The target is the putative regulatory protein SAMN05421659_106152 from Eubacteriales.

Target sequence: MTQLINIGFGNIVNSDKIVAIIAPDSAPAKRLVQNSKETGNVVDATQGRRTRAVIITDSAHVILSALLPETISGRYKGEDNE

Starting 72-residue minibinder: SMSLREFIHKMLDILEETTDIEEAKRLKDELLRIAKEMAEKEENRAAAMMLFDDAEDVANSQLEDLIEKNAQ

A model of the two together, with the target as the first chain:
């Protein structure tokens, strides 16, 4: 079932297109982001705040969010609707 | 006549510059209260409250970063 998820500051993603949500701090995550920048495949959704989540899509695009991975995942399927 | 989005960015800047944990906690609570009141008055209240929720997550994350930094 398709769900649209707010990943911060009015940026919305189709949940069916998310492969993984990872923390930005590891060397593999940093390398992925840098490679995606070099190929023009980064979507920066942070509004100038520190990146706290790297969203890997089922395409070549990587999306940067200032929200924590657990905040984004909590919006998925409505598990934390309170 | 500052917009909700402008206020939120100013708030997050202030909190990022604050280095005293107890002052940061007090400022976070006070500034988020003001942002919430602004959001509740917006014509598109649902969109404004989502923006407020996003700001709260980032503000809490900035405070946790400060706490973790000082514990090392």
């Amino acid at each position: 079932m398709t769900q649209l998820i707010n990943i911060g500051f009015g940026n919305i993603v189709n949940s069916d297109k998310i492969v993984a949500i990872i923390a930005p701090d590891s060397a593999p995550a940093k390398r992925l982001v840098q490679n995606s920048k070099e190929t023009g495949n980064v979507v920066d959704a942070t509004q100038g705040r520190r990146t706290r989540a790297v969203i890997i899509t089922d395409s070549a695009h990587v999306i940067l969010s200032a929200l924590l991975p657990e905040t984004i995942s909590g919006r998925y399927k409505g598990e934390d609707n309170e | 006549s500052m917009s909700l989005r402008e206020f939120i960015h100013k708030m997050l800047d202030i909190l990022e510059e604050t280095t005293d944990i107890e002052e940061a906690k007090r400022l976070k609570d006070e500034l988020l209260r003001i942002a919430k009141e602004m959001a509740e008055k917006e014509e598109n209240r649902a969109a404004a409250m989502m923006l407020f929720d996003d700001a709260e997550d980032v503000a809490n994350s900035q405070l946790e970063d400060l706490i973790e930094k000082n514990a090392q």

Structures and outcomes are computed rather than measured, with each effect drawn from a comparison of predicted interfaces.

The first mutant carries Met50Gln, at a position in binder helix 3 where methionine rests against target Asn6. The mutation is predicted to improve binding and becomes part of the baseline. Gln50 keeps the contact, and its amide is probably a better neighbour for the polar asparagine than a hydrophobic side chain is.

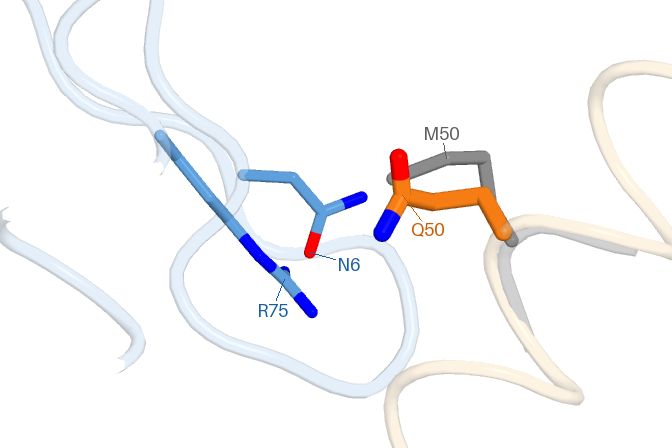
Met50Gln is shown with target Asn6 and Arg75, with the old side chain gray, the new one orange and target residues blue. These views use one predicted model apiece and draw its polar contacts as dashes; the text follows the consensus of the predictions, so the two can differ.

Asn70Gln lengthens a residue near the end of helix 3 that has no stable contact with the target. Computed binding is essentially unchanged, and the baseline keeps Asn70. Gln70 also finds no partner, so this conservative exchange probably matters little, although a few contacts shift elsewhere.

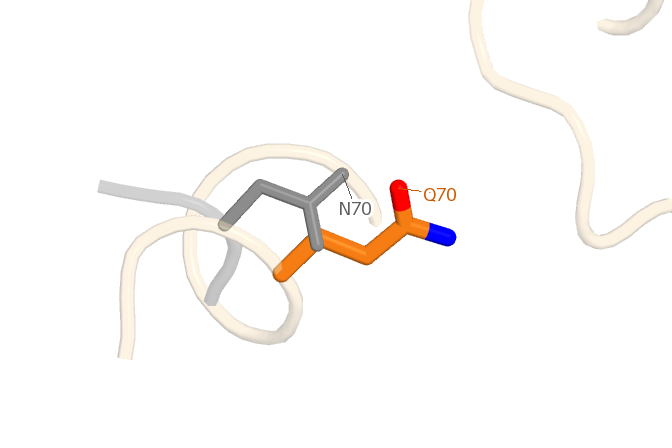
Asn70Gln is shown with no target residue close enough to draw.

Asp54Trp replaces a helix 3 aspartate that lies against target Gly8 and Phe9, hydrogen-bonds to the Phe9 backbone and forms a salt bridge with target Arg75. Computed binding goes down sharply, and the mutation is dropped. The binder can no longer be placed reliably on the target. Tryptophan cannot reproduce the carboxylate's polar interactions, and its bulk may add to the cost.

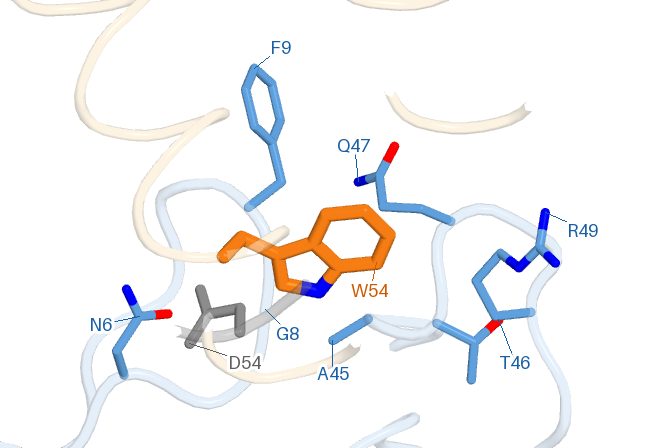
Asp54Trp is shown among target residues including Asn6, Gly8, Phe9, Gln47 and Arg49.

Gln50Glu puts a negative charge on the binder residue that touches target Asn6. This mutant is a poorer predicted binder, so Gln50 stays. Glu50 only grazes Asn6, and binder Asp57 loses its hydrogen bond to the backbone of target Leu68. Since glutamine and glutamate are nearly identical in shape, the site appears to prefer a polar but neutral group.

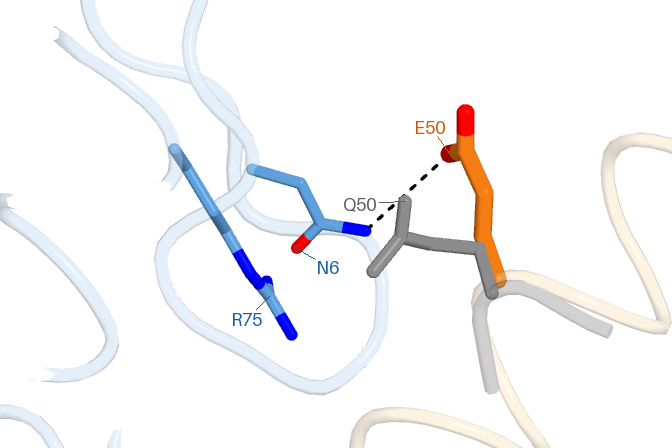
Gln50Glu is shown beside target Asn6 and Arg75.

The next mutant combines Leu12Phe and Asp57Glu. Leu12, in helix 1, leans on target Arg49, while Asp57, in helix 3, contacts target Leu67 and Thr71 and hydrogen-bonds to Thr71 and the Leu68 backbone. The pair is predicted to impair binding and is not kept. Phe12 reaches target Phe9 as well as Arg49, but Glu57 retains only the Thr71 contacts. The hydrogen bond from binder Arg5 to target Gln47 also disappears, as does the backbone hydrogen bond between binder His9 and target Arg49. The larger ring may displace helix 1, although the two mutations cannot be separated here.

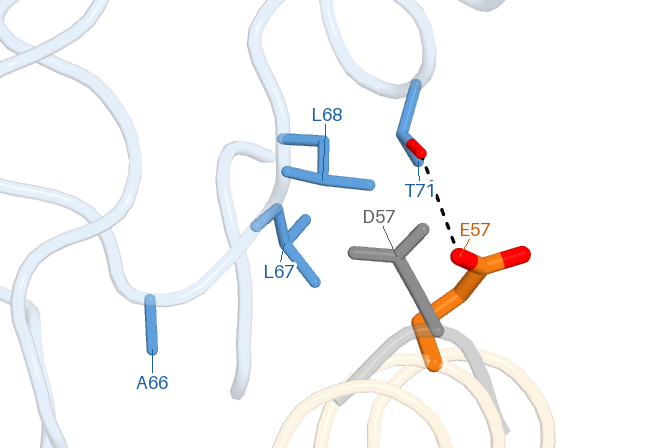
Asp57Glu is shown with target Ala66, Leu67, Leu68 and Thr71.

Leu12Gln substitutes a polar side chain for the leucine lying against target Arg49. The result is a far poorer predicted binder, and Leu12 is retained. No dependable binding arrangement emerges. Leucine probably supplies a nonpolar surface for the hydrocarbon portion of the arginine side chain, a role that glutamine fills poorly.

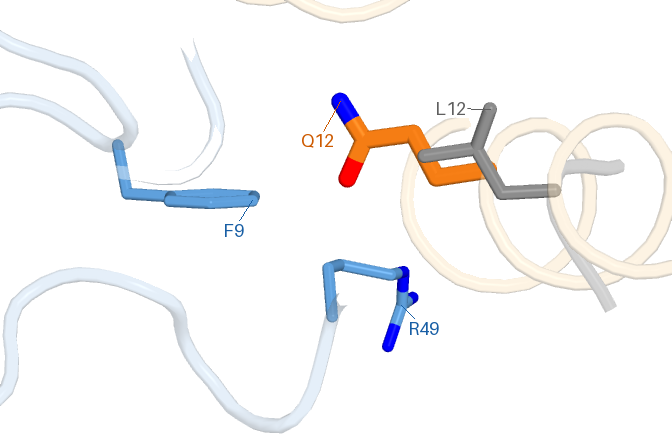
Leu12Gln is shown next to target Phe9 and Arg49.

Arg5Lys conserves the charge of a helix 1 residue that hydrogen-bonds to target Gln47. Predicted binding stays about level, and the baseline is unchanged. Lys5 only brushes target Phe9 and Gln47, and binder Asp54 loses its packing against that phenylalanine. The Gln47 hydrogen bond therefore seems to contribute little by itself.

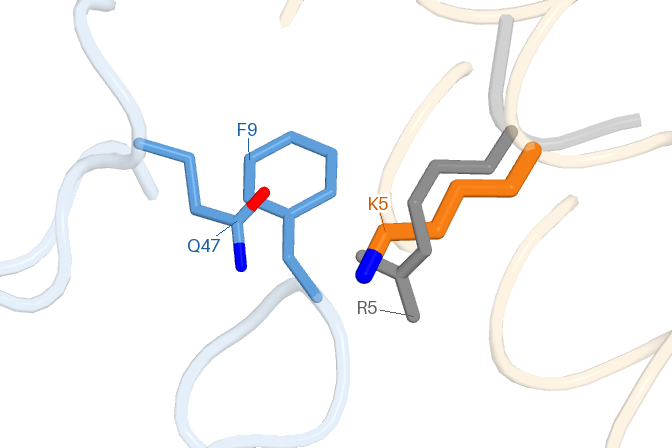
Arg5Lys is shown near target Phe9 and Gln47.

Asp53Leu and Ser61Phe together add two hydrophobic side chains to helix 3, where Asp53 makes glancing contact with target Arg75 and Ser61 sits against target Arg52. Computed binding goes down, and neither mutation is carried forward. Leu53 has no lasting target contact, whereas Phe61 spreads across target Arg52, Leu67 and Leu68. Binder Asp57 loses its contacts with those two leucines, and binder Arg5 its bond to target Gln47. The ring may compete with Asp57 for space, but the loss of Asp53 could also be responsible.

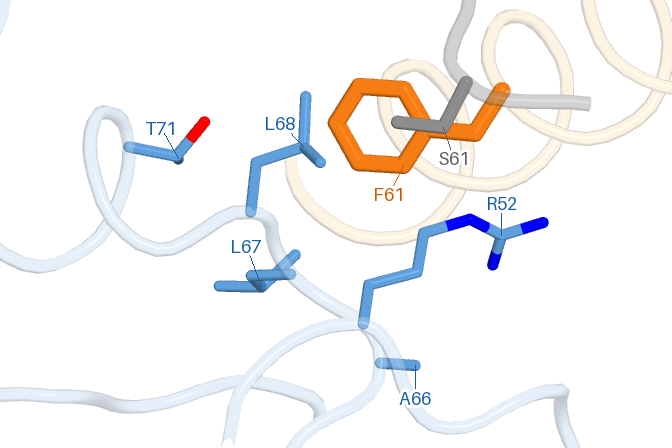
Ser61Phe is shown with target Arg52, Ala66, Leu67, Leu68 and Thr71.

Asp54Ala removes the carboxylate that engages the backbone of target Phe9 and the side chain of target Arg75. It is predicted to impair binding severely and is discarded. The modelled complex has no well-defined arrangement. Because small and large replacements fare alike, the missing carboxylate is a likelier explanation than crowding alone.

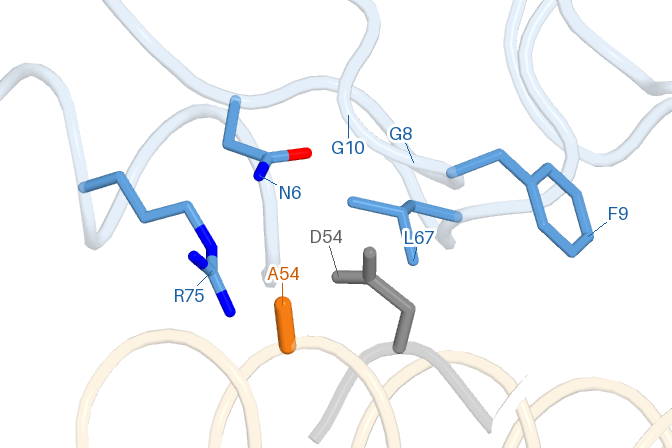
Asp54Ala is shown with target Asn6, Gly8, Phe9, Gly10, Leu67 and Arg75.

Leu12Glu places an acid where leucine meets target Arg49. Computed binding falls steeply, leaving Leu12 in the baseline. The binder's position becomes too uncertain to assign contacts. Glutamate could in principle pair with arginine, but this result and the glutamine mutant both suggest that nonpolar packing matters more here.

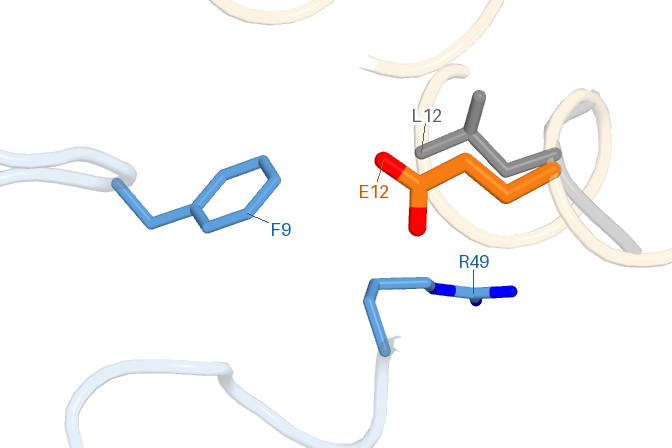
Leu12Glu, laid onto the earlier design's pose, is shown with target Phe9 and Arg49.

Asp53Phe and Asp54Ala remove adjacent acids, the first skimming target Arg75 and the second bonding to both Arg75 and the target Phe9 backbone. The double mutant is a much poorer predicted binder and is set aside. It has no reliable placement on the target. Asp54Ala alone has a similar effect, so little can be inferred about Phe53.

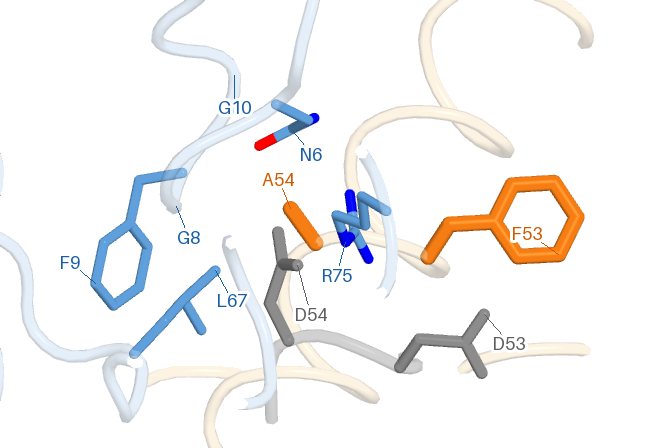
Asp54Ala and Asp53Phe are shown with target Asn6, Gly8, Phe9, Gly10, Leu67 and Arg75.

Leu51Val and Asp65Gln alter two helix 3 residues: Leu51 contacts target Phe9, and Asp65 forms salt bridges with target Arg50 and Arg52. Together they are predicted to impair binding, and the baseline stands. Val51 makes no stable target contact, while Gln65 touches and hydrogen-bonds to Arg52 alone. Binder Asp54 and Asp57 gain polar contacts, but binder Arg5 and Gln50 lose their partners. Either the shorter hydrophobic reach or the missing charge could explain the decline.

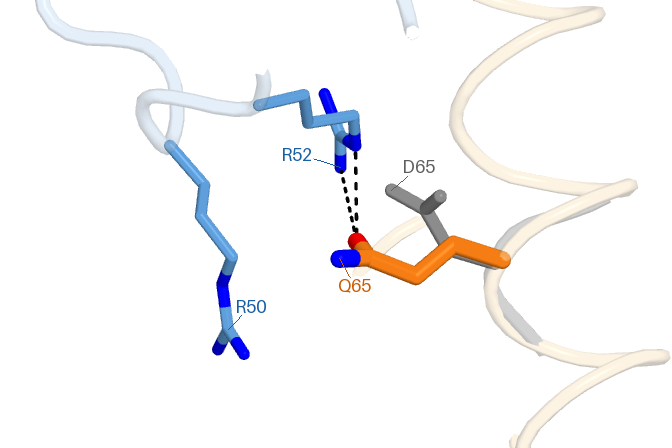
Asp65Gln is shown with target Arg50 and Arg52, with the old binder laid onto the new pose.

Asp53Thr changes only the aspartate at the fringe of target Arg75. Computed binding goes down by a large margin, so Asp53 stays. Thr53 has no persistent partner, and binder Arg5, Gln50 and Leu51 lose contacts while binder Leu12 and Asp54 gain others. The local contacts do not explain so large an effect. Lost electrostatic attraction or threonine's low helix propensity may contribute.

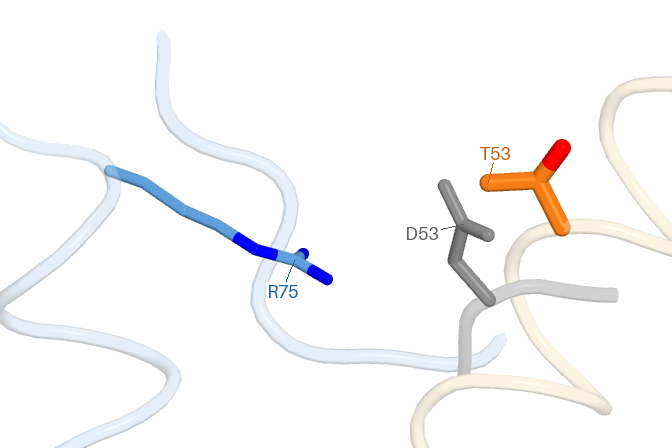
Asp53Thr is shown beside target Arg75.

Leu12Tyr and Leu51Thr replace the leucines that rest on target Arg49 and Phe9, respectively. The combination is predicted to impair binding greatly and is not adopted. No trustworthy arrangement of the complex is obtained. Both mutations bring hydroxyl groups into apparently nonpolar contacts, and either may be responsible.

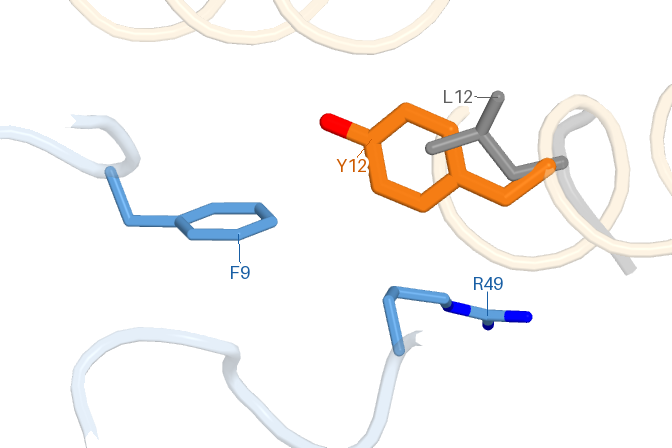
Leu12Tyr is shown with target Phe9 and Arg49.

Arg5Glu reverses the charge of the residue that hydrogen-bonds to target Gln47. This gives a poorer predicted binder, and Arg5 is kept. Glu5 makes no consistent target contact. Binder Gln50 and Leu51 disengage from target Asn6 and Phe9, although binder Leu12 and Asp54 gain contacts. Since lysine is tolerated, charge probably matters more here than the particular hydrogen bond.

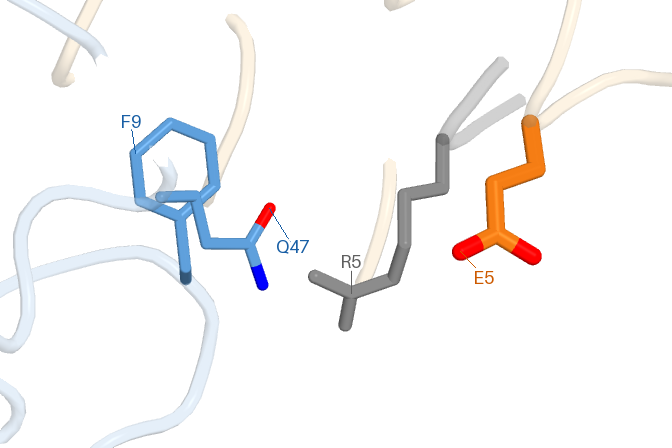
Arg5Glu is shown near target Phe9 and Gln47.

His9Phe is next combined with Asp57Glu. His9, in helix 1, hydrogen-bonds with target Arg49, including through the backbone, and Asp57 engages target Leu67, Leu68 and Thr71. Computed binding goes up, and both mutations enter the baseline. The new binder Phe9 lies against target Phe9 and Gln47 in place of the Arg49 bonds, and binder Leu12 now also reaches target Phe9. Glu57 again keeps only the Thr71 contacts. A larger hydrophobic cluster around the target phenylalanine is a plausible cause, but neither mutation is tested alone.

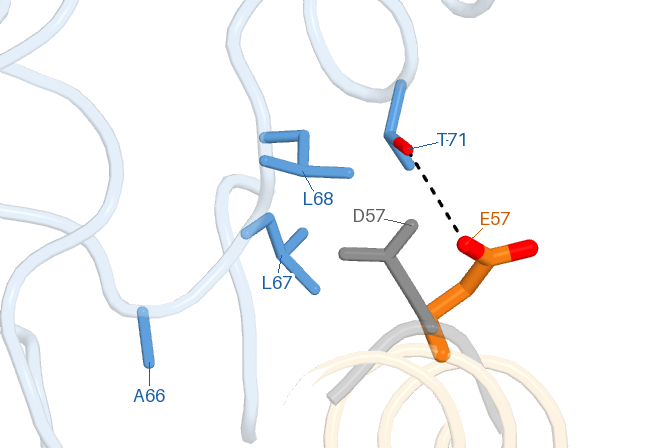
Asp57Glu is shown beside target Ala66, Leu67, Leu68 and Thr71.

Ile14Thr makes a helix 1 residue with no stable target contact smaller and more polar. The mutant is a better predicted binder and becomes the baseline. Thr14 likewise has no target partner, but binder Phe9 gains a backbone hydrogen bond with target Arg49. The effect is presumably indirect, perhaps through a small adjustment in how helix 1 sits.

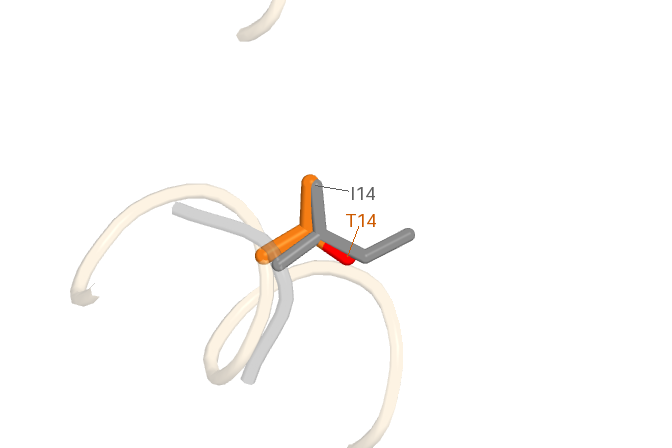
Ile14Thr is shown with no target residue within drawing distance.

Leu12Gln and Asp65Ser replace the leucine that now contacts target Phe9 and Arg49 and the aspartate that bridges target Arg50 and Arg52. Computed binding drops sharply, and neither mutation is retained. The binder has no reliable position on the target. Leu12Gln alone does the same on an earlier baseline, so the cost of Ser65 remains unknown.

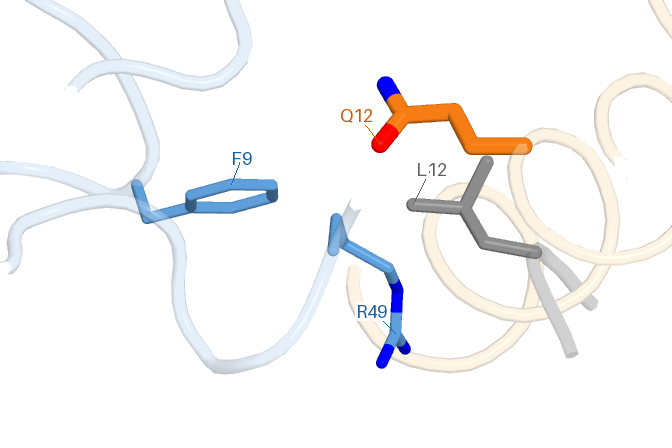
Leu12Gln is shown beside target Phe9 and Arg49.

Ala55Tyr enlarges a helix 3 residue that lightly touches target Phe9. It is predicted to impair binding severely, and Ala55 stays. The complex is too uncertain for new contacts to be read. There is probably too little room for a tyrosine ring beside the target's Gly8 to Gly10 segment.

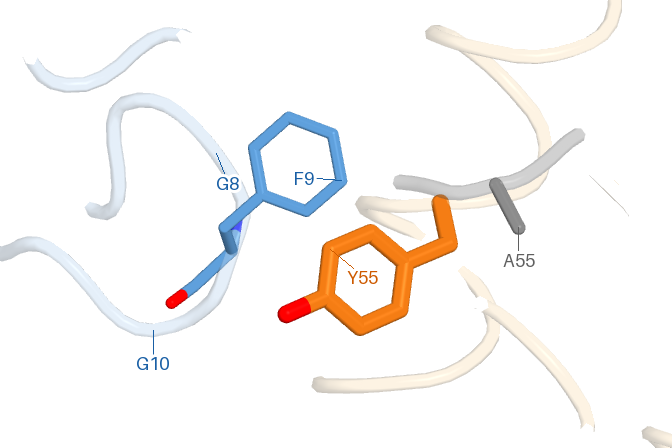
Ala55Tyr is shown with target Gly8, Phe9 and Gly10.

The best design overall carries His9Phe, Ile14Thr, Met50Gln and Asp57Glu. It is a far better predicted binder than the starting design, and its interface is modelled with confidence.

Final sequence: SMSLREFIFKMLDTLEETTDIEEAKRLKDELLRIAKEMAEKEENRAAAMQLFDDAEEVANSQLEDLIEKNAQ

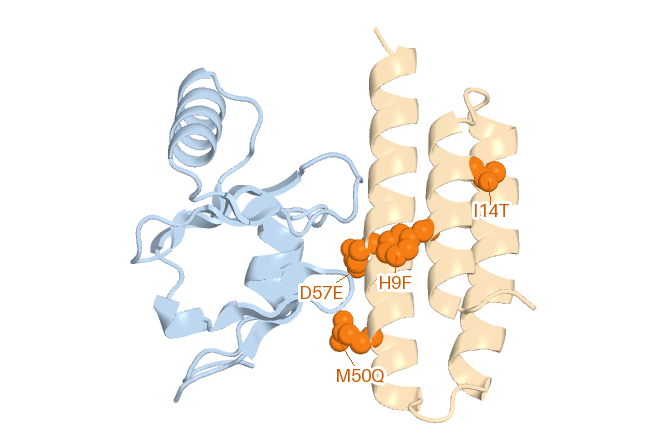
The final complex is shown with the target pale blue, the binder pale orange and the side chains that differ from the start as orange spheres.

The predictions favor a binder that surrounds target Phe9 with nonpolar side chains, here binder Phe9, Leu12, Leu51 and Val58, with a small residue at position 55. Leucine is preferred at position 12, where it also lies against target Arg49. Glutamine or glutamate there is very costly, and both double mutants with an aromatic residue at that position fare worse.

Around this cluster, the favored design pairs binder acids with target arginines. Asp54 has the clearest support, engaging both Arg75 and the target Phe9 backbone, and neighbouring Asp53 is worth keeping despite its faint contact. Binder Asp65 pairs with target Arg50 and Arg52, and binder Asp13 with target Arg49, although neither is mutated alone. The predictions also favor neutral glutamine at binder position 50, a positive residue at 5 and threonine at 14, and they accommodate either acid at 57 facing target Thr71. They disfavor negative charge at binder positions 5 and 50, polar residues at 12, bulk at 55 and loss of the carboxylate at 53 or 54.